An arginine on a strand, offering both a positive charge and a long hydrocarbon stem, was the landmark of the site on the target, a DUF167 domain-containing protein from Diaporthales. Around it lay more strands and lysine-bearing loops, faced by a 64-residue minibinder with two helices. Every structure and binding effect described here was computed, and none was measured.

Target sequence: MASHRVLQFVAGAKKKPPTVYLHCHVKPGASKVREGITALTDSTIEICVSAVPKDGESNKAVLAVLSEVLGVPKSDLQITRGAKSRDKVIALAGKAIQDGERECISRLLKRLDDAIGSNNS

Starting binder sequence: MLTLDEYEAIYDALFDLFMRFNERLRSQGLASERAYDALEALQDGMEVIRSIMQELAEEEEANQ

The predicted pose of the binder on its target:
């Protein structure tokens, strides 16, 4: 049975804390007022950033958007796949995911969904 | 010497296998301690590869 989600939870092992992987599709070069989460599909978080299409600038902007939306420090976020691609995977670890898988995923999804509503208002 | 692109391809393949392995263990409910030890070892190897990729990417940026 396959499961496809924008958020994938990996439980911690003996020496590893739990981690949530966020699957994102990034559109660089948007206007500043359009920066943010634009949609949630079955498999990706759609994100617009205003940064120029240079890898470091776009990556910094993506992490800033996610930090603000999810209410987590940037230090808890790391781009683990797709640093030079529009399709990125970001790892979230640390204090934000210590409340158990189900509660954590539900809280993160609500924040993402609320961010879409905020951008539409 | 492997290039950044070659390390990225290896990392991507391992990431896909890691996530499939993790999902399989989660669905079992009674996965063995040895199975989780294997998952952790895979994760450790992936972290080393990612560290190498980060170093190579920083070297490329510095040389531009």
């Amino acid at each position: 049975m396959a499961s496809h989600r924008v958020l994938q939870f990996v439980a911690g092992a003996k020496k590893k804390p739990p981690t949530v992987y966020l699957h994102c599709h990034v559109k660089p070069g948007a206007s500043k007022v359009r920066e943010g989460i634009t949609a949630l599909t079955d498999s990706t978080i759609e994100i617009c950033v205003s940064a120029v299409p240079k890898d470091g600038e776009s990556n910094k902007a993506v992490l800033a958007v996610l930090s603000e939306v999810l209410g987590v420090p940037k230090s808890d976020l790391q781009i683990t796949r797709g640093a030079k691609s529009r399709d990125k995977v970001i790892a979230l670890a640390g204090k934000a995911i210590q409340d158990g898988e189900r509660e954590c995923i539900s809280r993160l999804l609500k924040r993402l969904d609320d961010a879409i509503g905020s951008n539409n208002s | 010497m492997l290039t950044l692109d070659e390390y990225e391809a290896i990392y991507d393949a391992l990431f896909d296998l890691f996530m499939r392995f993790n999902e399989r263990l989660r669905s079992q409910g009674l996965a063995s301690e040895r199975a989780y030890d294997a998952l952790e070892a895979l994760q450790d190897g992936m972290e080393v590869i990612r560290s190498i990729m980060q170093e190579l990417a920083e070297e490329e940026e510095a040389n531009q």

Each step was compared with the reference, the best design up to that point. All changes were made in the binder.

The first step, R50N, replaced a second-helix arginine that hydrogen-bonded to the backbone of target I79 and rested on target T80. The verdict was reduced predicted binding. No reliable pose emerged, but asparagine may have been too short to reach that strand.

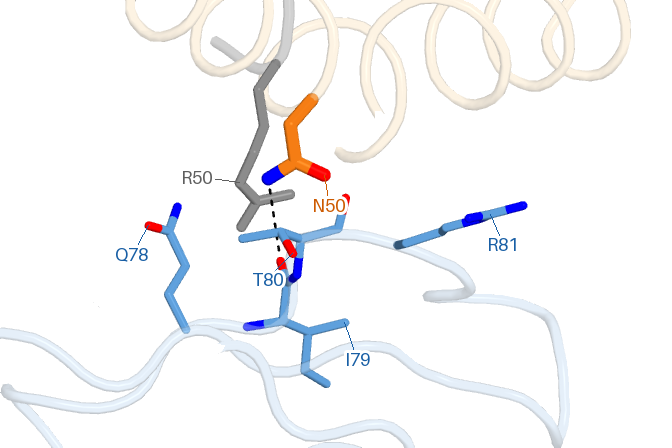
R50N near target Q78, I79, T80 and R81, with the old side chain gray, the new one orange and target residues blue. The close-ups each come from a single predicted structure, whose polar contacts are dashed; the text counts only contacts that most of the models share.

Next came F15D with E47F. On the first helix, F15 lay against target Y21, R81 and V89; on the second, E47 formed a salt bridge with target K16. Together the changes weakened predicted binding, and the pose became uncertain. Either a charge in a largely nonpolar pocket or the loss of an ion pair could have been responsible.

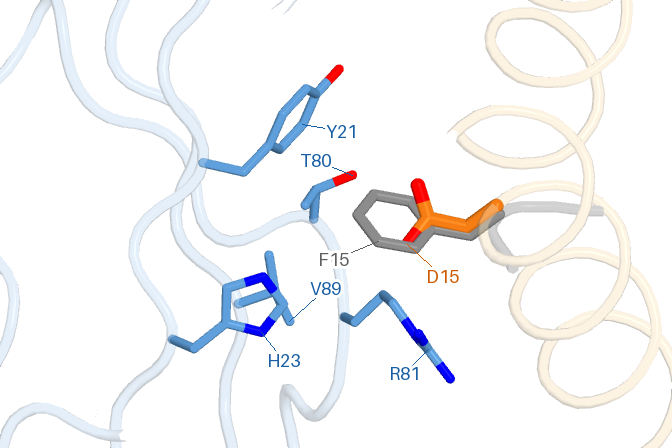
F15D, overlaid on the reference pose, with target Y21, R81 and V89.

F15M alone exchanged the same ring, with its contacts to target Y21, R81 and V89, for a flexible nonpolar chain. The predicted consequence for complex formation was a loss. The binder could not be placed with confidence, which suggested that hydrophobicity alone did not suffice here.

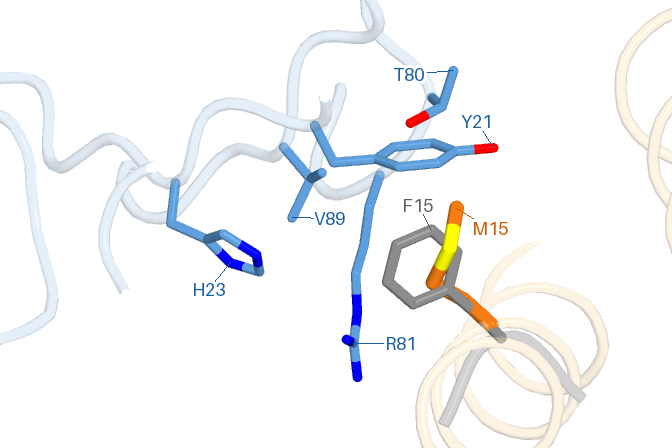
F15M beside target Y21, R81 and V89.

L4A shortened a first-helix leucine that had no lasting contact with the target. The variant was judged about equal in predicted binding, and the reference stayed. Alanine made no lasting contact either, so probably little was at stake.

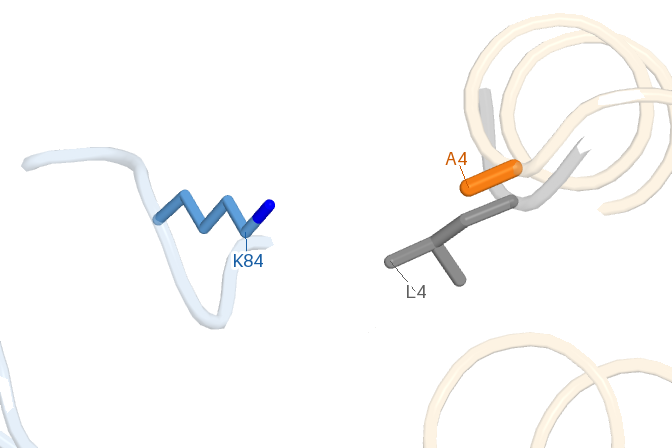
L4A near target K84.

L4A was then combined with Y11N and N63Q. Of the old residues, only Y11, on the first helix, consistently touched the target, leaning on R81. The verdict was improved predicted binding, and the trio entered the reference. N11 hydrogen-bonded to the backbone of target T80, while A4 and Q63 stayed clear. Binder D5 paired with target K84, and binder E8 bonded to the backbone of target A83 and K84, although binder D12, R50 and E60 each lost a polar link. A new grip on this loop may explain the gain, but no single change could be credited.

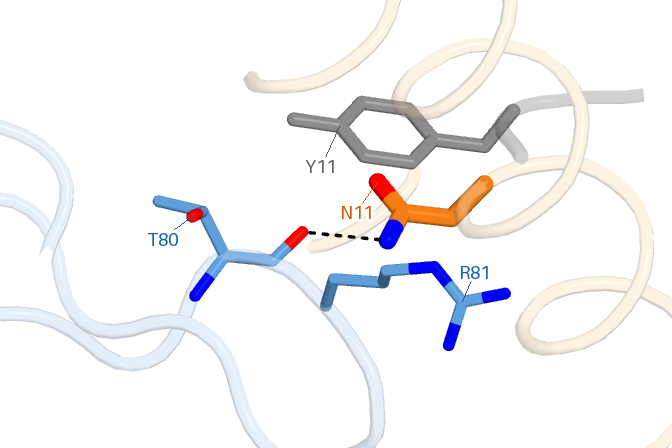
Y11N beside target T80 and R81.

A57I enlarged a second-helix alanine that made no steady target contact. It strengthened predicted binding and was carried forward. I57 lay against target K84, and binder M53 now met target A83. The branched side chain probably filled space beside the lysine's hydrocarbon stem.

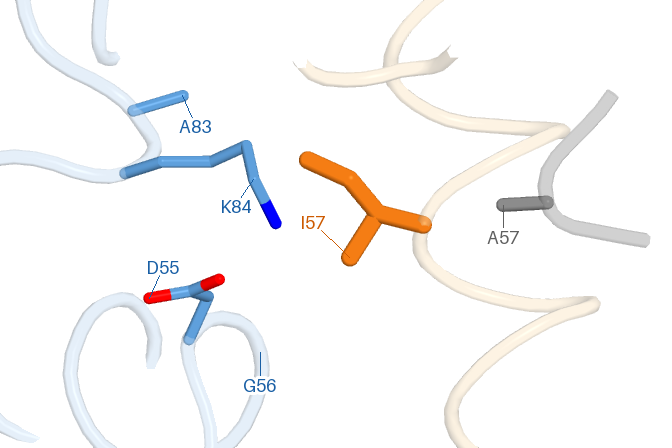
A57I with target D55, G56, A83 and K84.

The next step joined D12Q, F15I and E40D. D12 touched target R81 and bonded to the backbone of G82; F15 sat among target Y21, T80, R81 and V89; and E40, on the second helix, lay along target A13, K15 and K16, bonding to the backbone of K14 and K15. The predicted consequence was a large loss. No dependable pose remained, and the effects of removing a charge, a ring and some reach could not be separated.

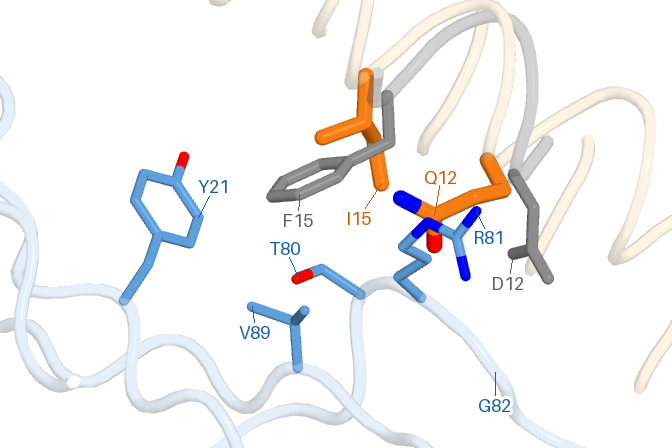
F15I and D12Q, overlaid on the reference pose, with target Y21, T80, R81, G82 and V89.

M19F put a ring in place of a first-helix methionine nestled against target Q8, V10 and Y21. The variant was predicted to be strongly detrimental. F19 traded target V10 for H23, and distant binder E8 lost its bonds to the target's A83 and K84 backbone. The rigid ring may have shifted the whole helix.

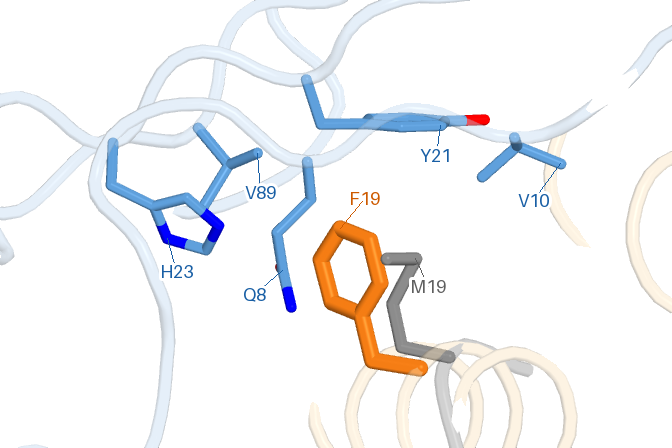
M19F among target Q8, V10, Y21 and H23.

F15M was tried on the current reference, where the phenylalanine touched target Y21, T80, R81 and V89. The verdict was greatly reduced predicted binding. Methionine kept the other partners but missed V89, and binder M19 slipped off target V10. A broad, flat ring apparently filled this pocket better.

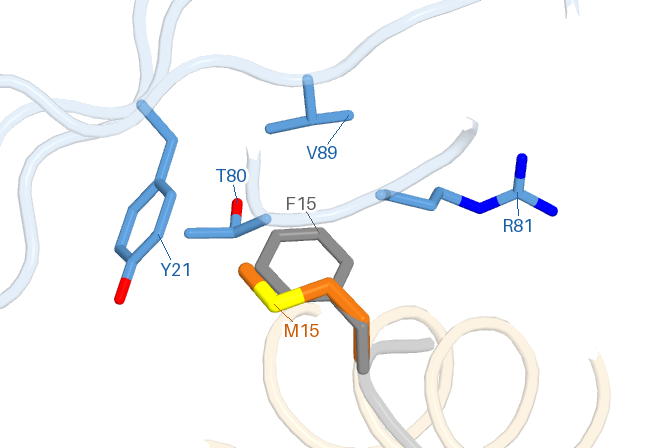
F15M with target Y21, T80, R81 and V89.

M19F was next paired with Q43R. M19 rested on target Q8, V10 and Y21, and second-helix Q43 on target K16. The pair sharply weakened predicted binding and left no trustworthy pose. M19F alone had been costly, so any harm from placing an arginine beside a lysine remained conjecture.

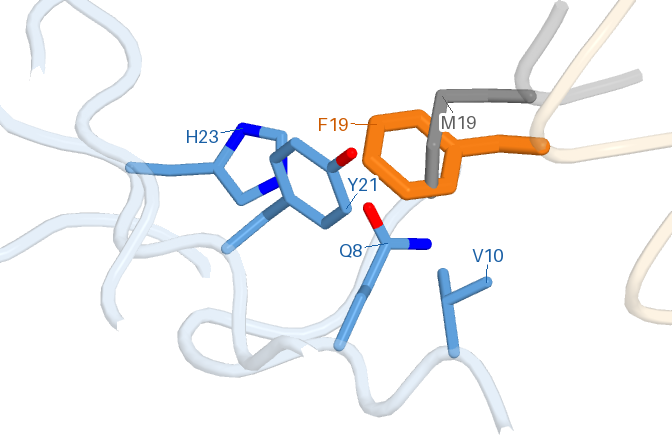
M19F near target Q8, V10, Y21 and H23.

D16N and R50F each removed a charge: first-helix D16 formed a salt bridge with target R81, and R50 lay on target T80. The predicted consequence was a large loss. N16 only grazed R81, while F50 spread over target I79, T80, R81 and A83, and binder E8 and D12 each lost a backbone bond. The added packing apparently did not repay the lost polar links, though neither change was isolated.

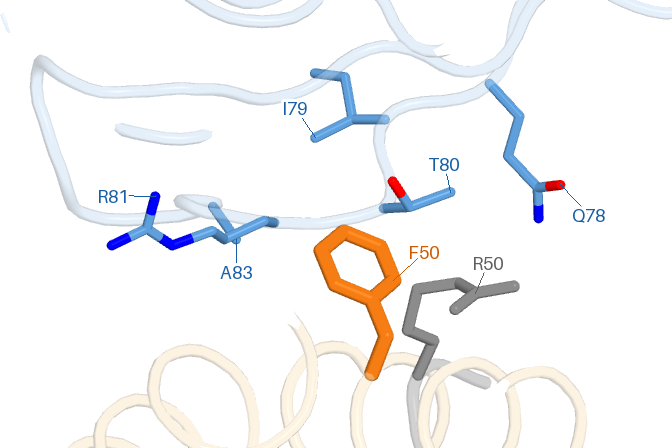
R50F with target I79, T80, R81 and A83.

E61F replaced a glutamate near the end of the second helix that touched target K54 and bonded to the backbone of D55 and G56, despite D55's like charge. The variant was judged detrimental to predicted binding. F61 merely leaned on D55, so those hydrogen bonds probably outweighed the repulsion.

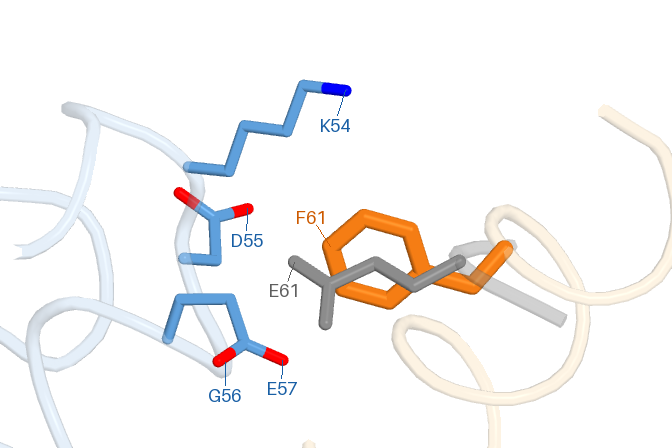
E61F beside target K54, D55 and G56.

N11G removed the side chain of a residue that bonded to the backbone of target T80. The verdict was essentially unchanged predicted binding, and N11 stayed. Glycine scarcely reached T80, suggesting that the bond contributed little.

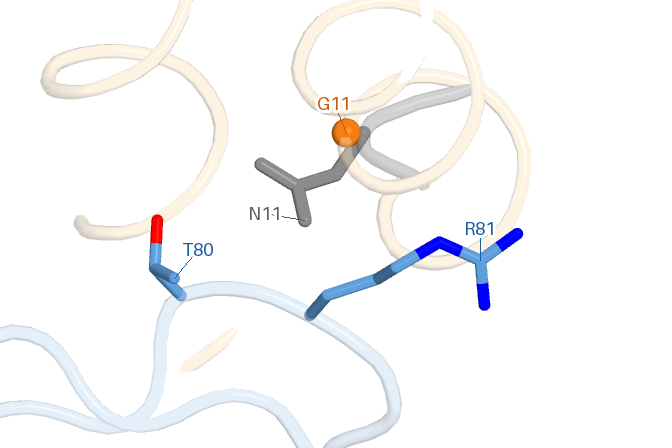
N11G near target T80 and R81.

M53Q made a polar residue of the second-helix methionine resting on target A83. It strengthened predicted binding and joined the reference. Q53 only brushed target A83 and K84, so its own contacts did not explain the gain. The binder may have settled differently: its F15 reached target H23, F18 met target V10 and Q43 bonded to target Y21, while its N11, D12 and E23 lost hydrogen bonds.

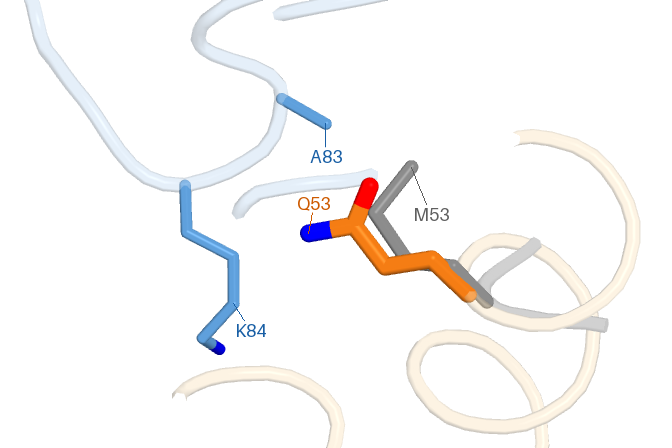
M53Q beside target A83 and K84.

E8W replaced the first-helix glutamate that lay against target G82 and K84 and bonded to the backbone of A83 and K84. The predicted consequence was a large loss. W8 touched only A83, and binder F15 and F18 lost contact with target H23 and V10, respectively. A carboxylate can accept hydrogen bonds from a loop's backbone amides, which a bulky indole cannot do.

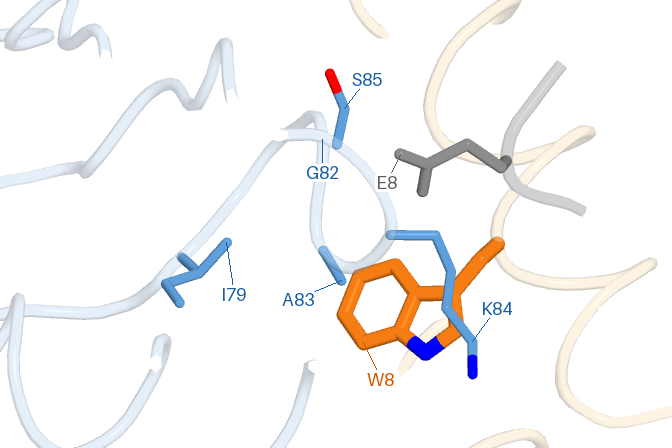
E8W with target G82, A83 and K84.

A9K and D12E were made together on the first helix. A9 had no steady partner, whereas D12 lay against target R81 and formed a salt bridge with it. The variant was predicted to be beneficial and became the reference. K9 remained clear of the target, and E12 packed on R81 without the salt bridge. Binder E8 gained a bond to the backbone of target G82, a possible source of the improvement.

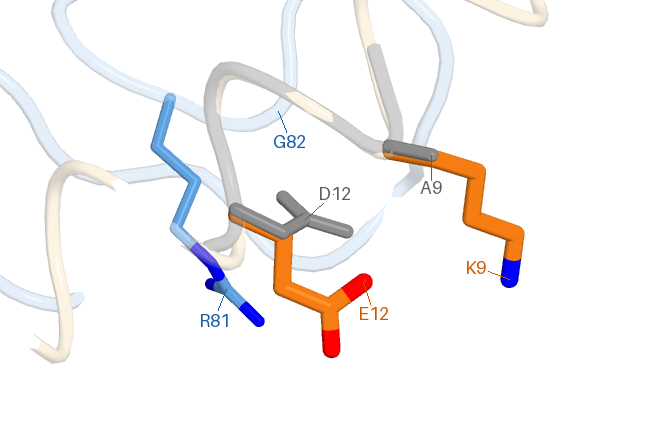
D12E and A9K near target R81 and G82.

E12D shortened the glutamate lying on target R81, leaving K9 in place. The verdict was reduced predicted binding, so E12 stayed. The salt bridge returned, but binder E8 lost its bond to target G82. This reversal supported a benefit from glutamate itself, perhaps because its length let E8 settle into the loop.

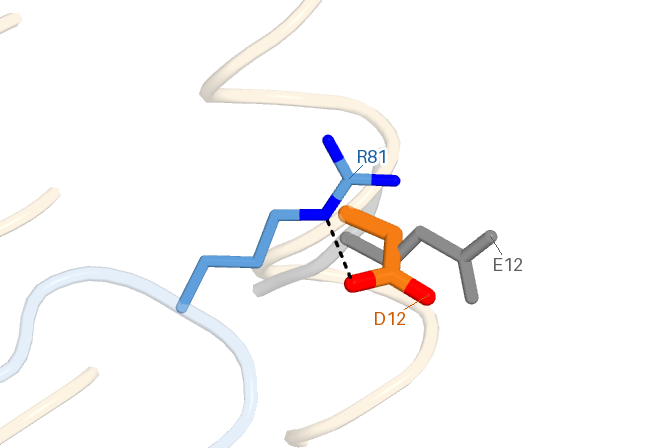
E12D beside target R81.

The best design overall carried L4A, A9K, Y11N, D12E, M53Q, A57I and N63Q. It had a confidently modelled interface and was predicted to bind far better than the starting design.

Final binder sequence: MLTADEYEKINEALFDLFMRFNERLRSQGLASERAYDALEALQDGMEVIRSIQQELIEEEEAQQ

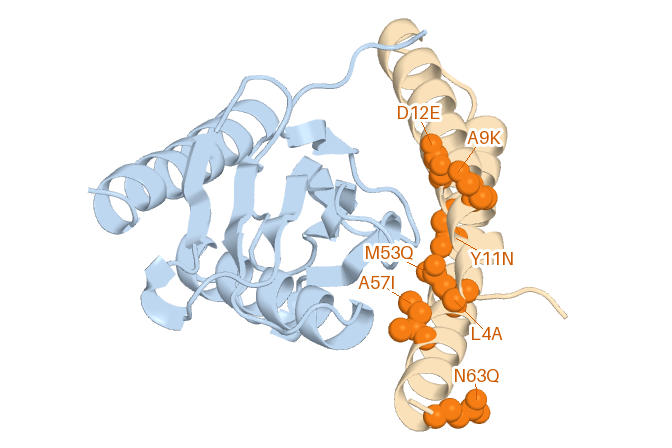
The final complex, with the target pale blue, the binder pale orange and side chains that differ from the start as orange spheres.

The predictions favored a closely fitted nonpolar center, with phenylalanine at binder position 15 against target Y21, R81 and V89, and flexible methionine at 19 against target Q8, V10 and Y21. Along the target's R81 to K84 stretch, they favored glutamate at binder position 8 for backbone hydrogen bonds, glutamate over aspartate at 12, isoleucine at 57 and glutamine over methionine at 53. Arginine at 50 and glutamate at 61, both bonding to target backbone, were worth keeping, whereas position 11 tolerated even glycine. Binder E33, E40, D44 and E47 met the target's K14 to K16 loop, though none was tested alone. The changes to avoid were giving up the ring at 15, shortening 50 to asparagine, and putting aromatic side chains at 8, 19 or 61.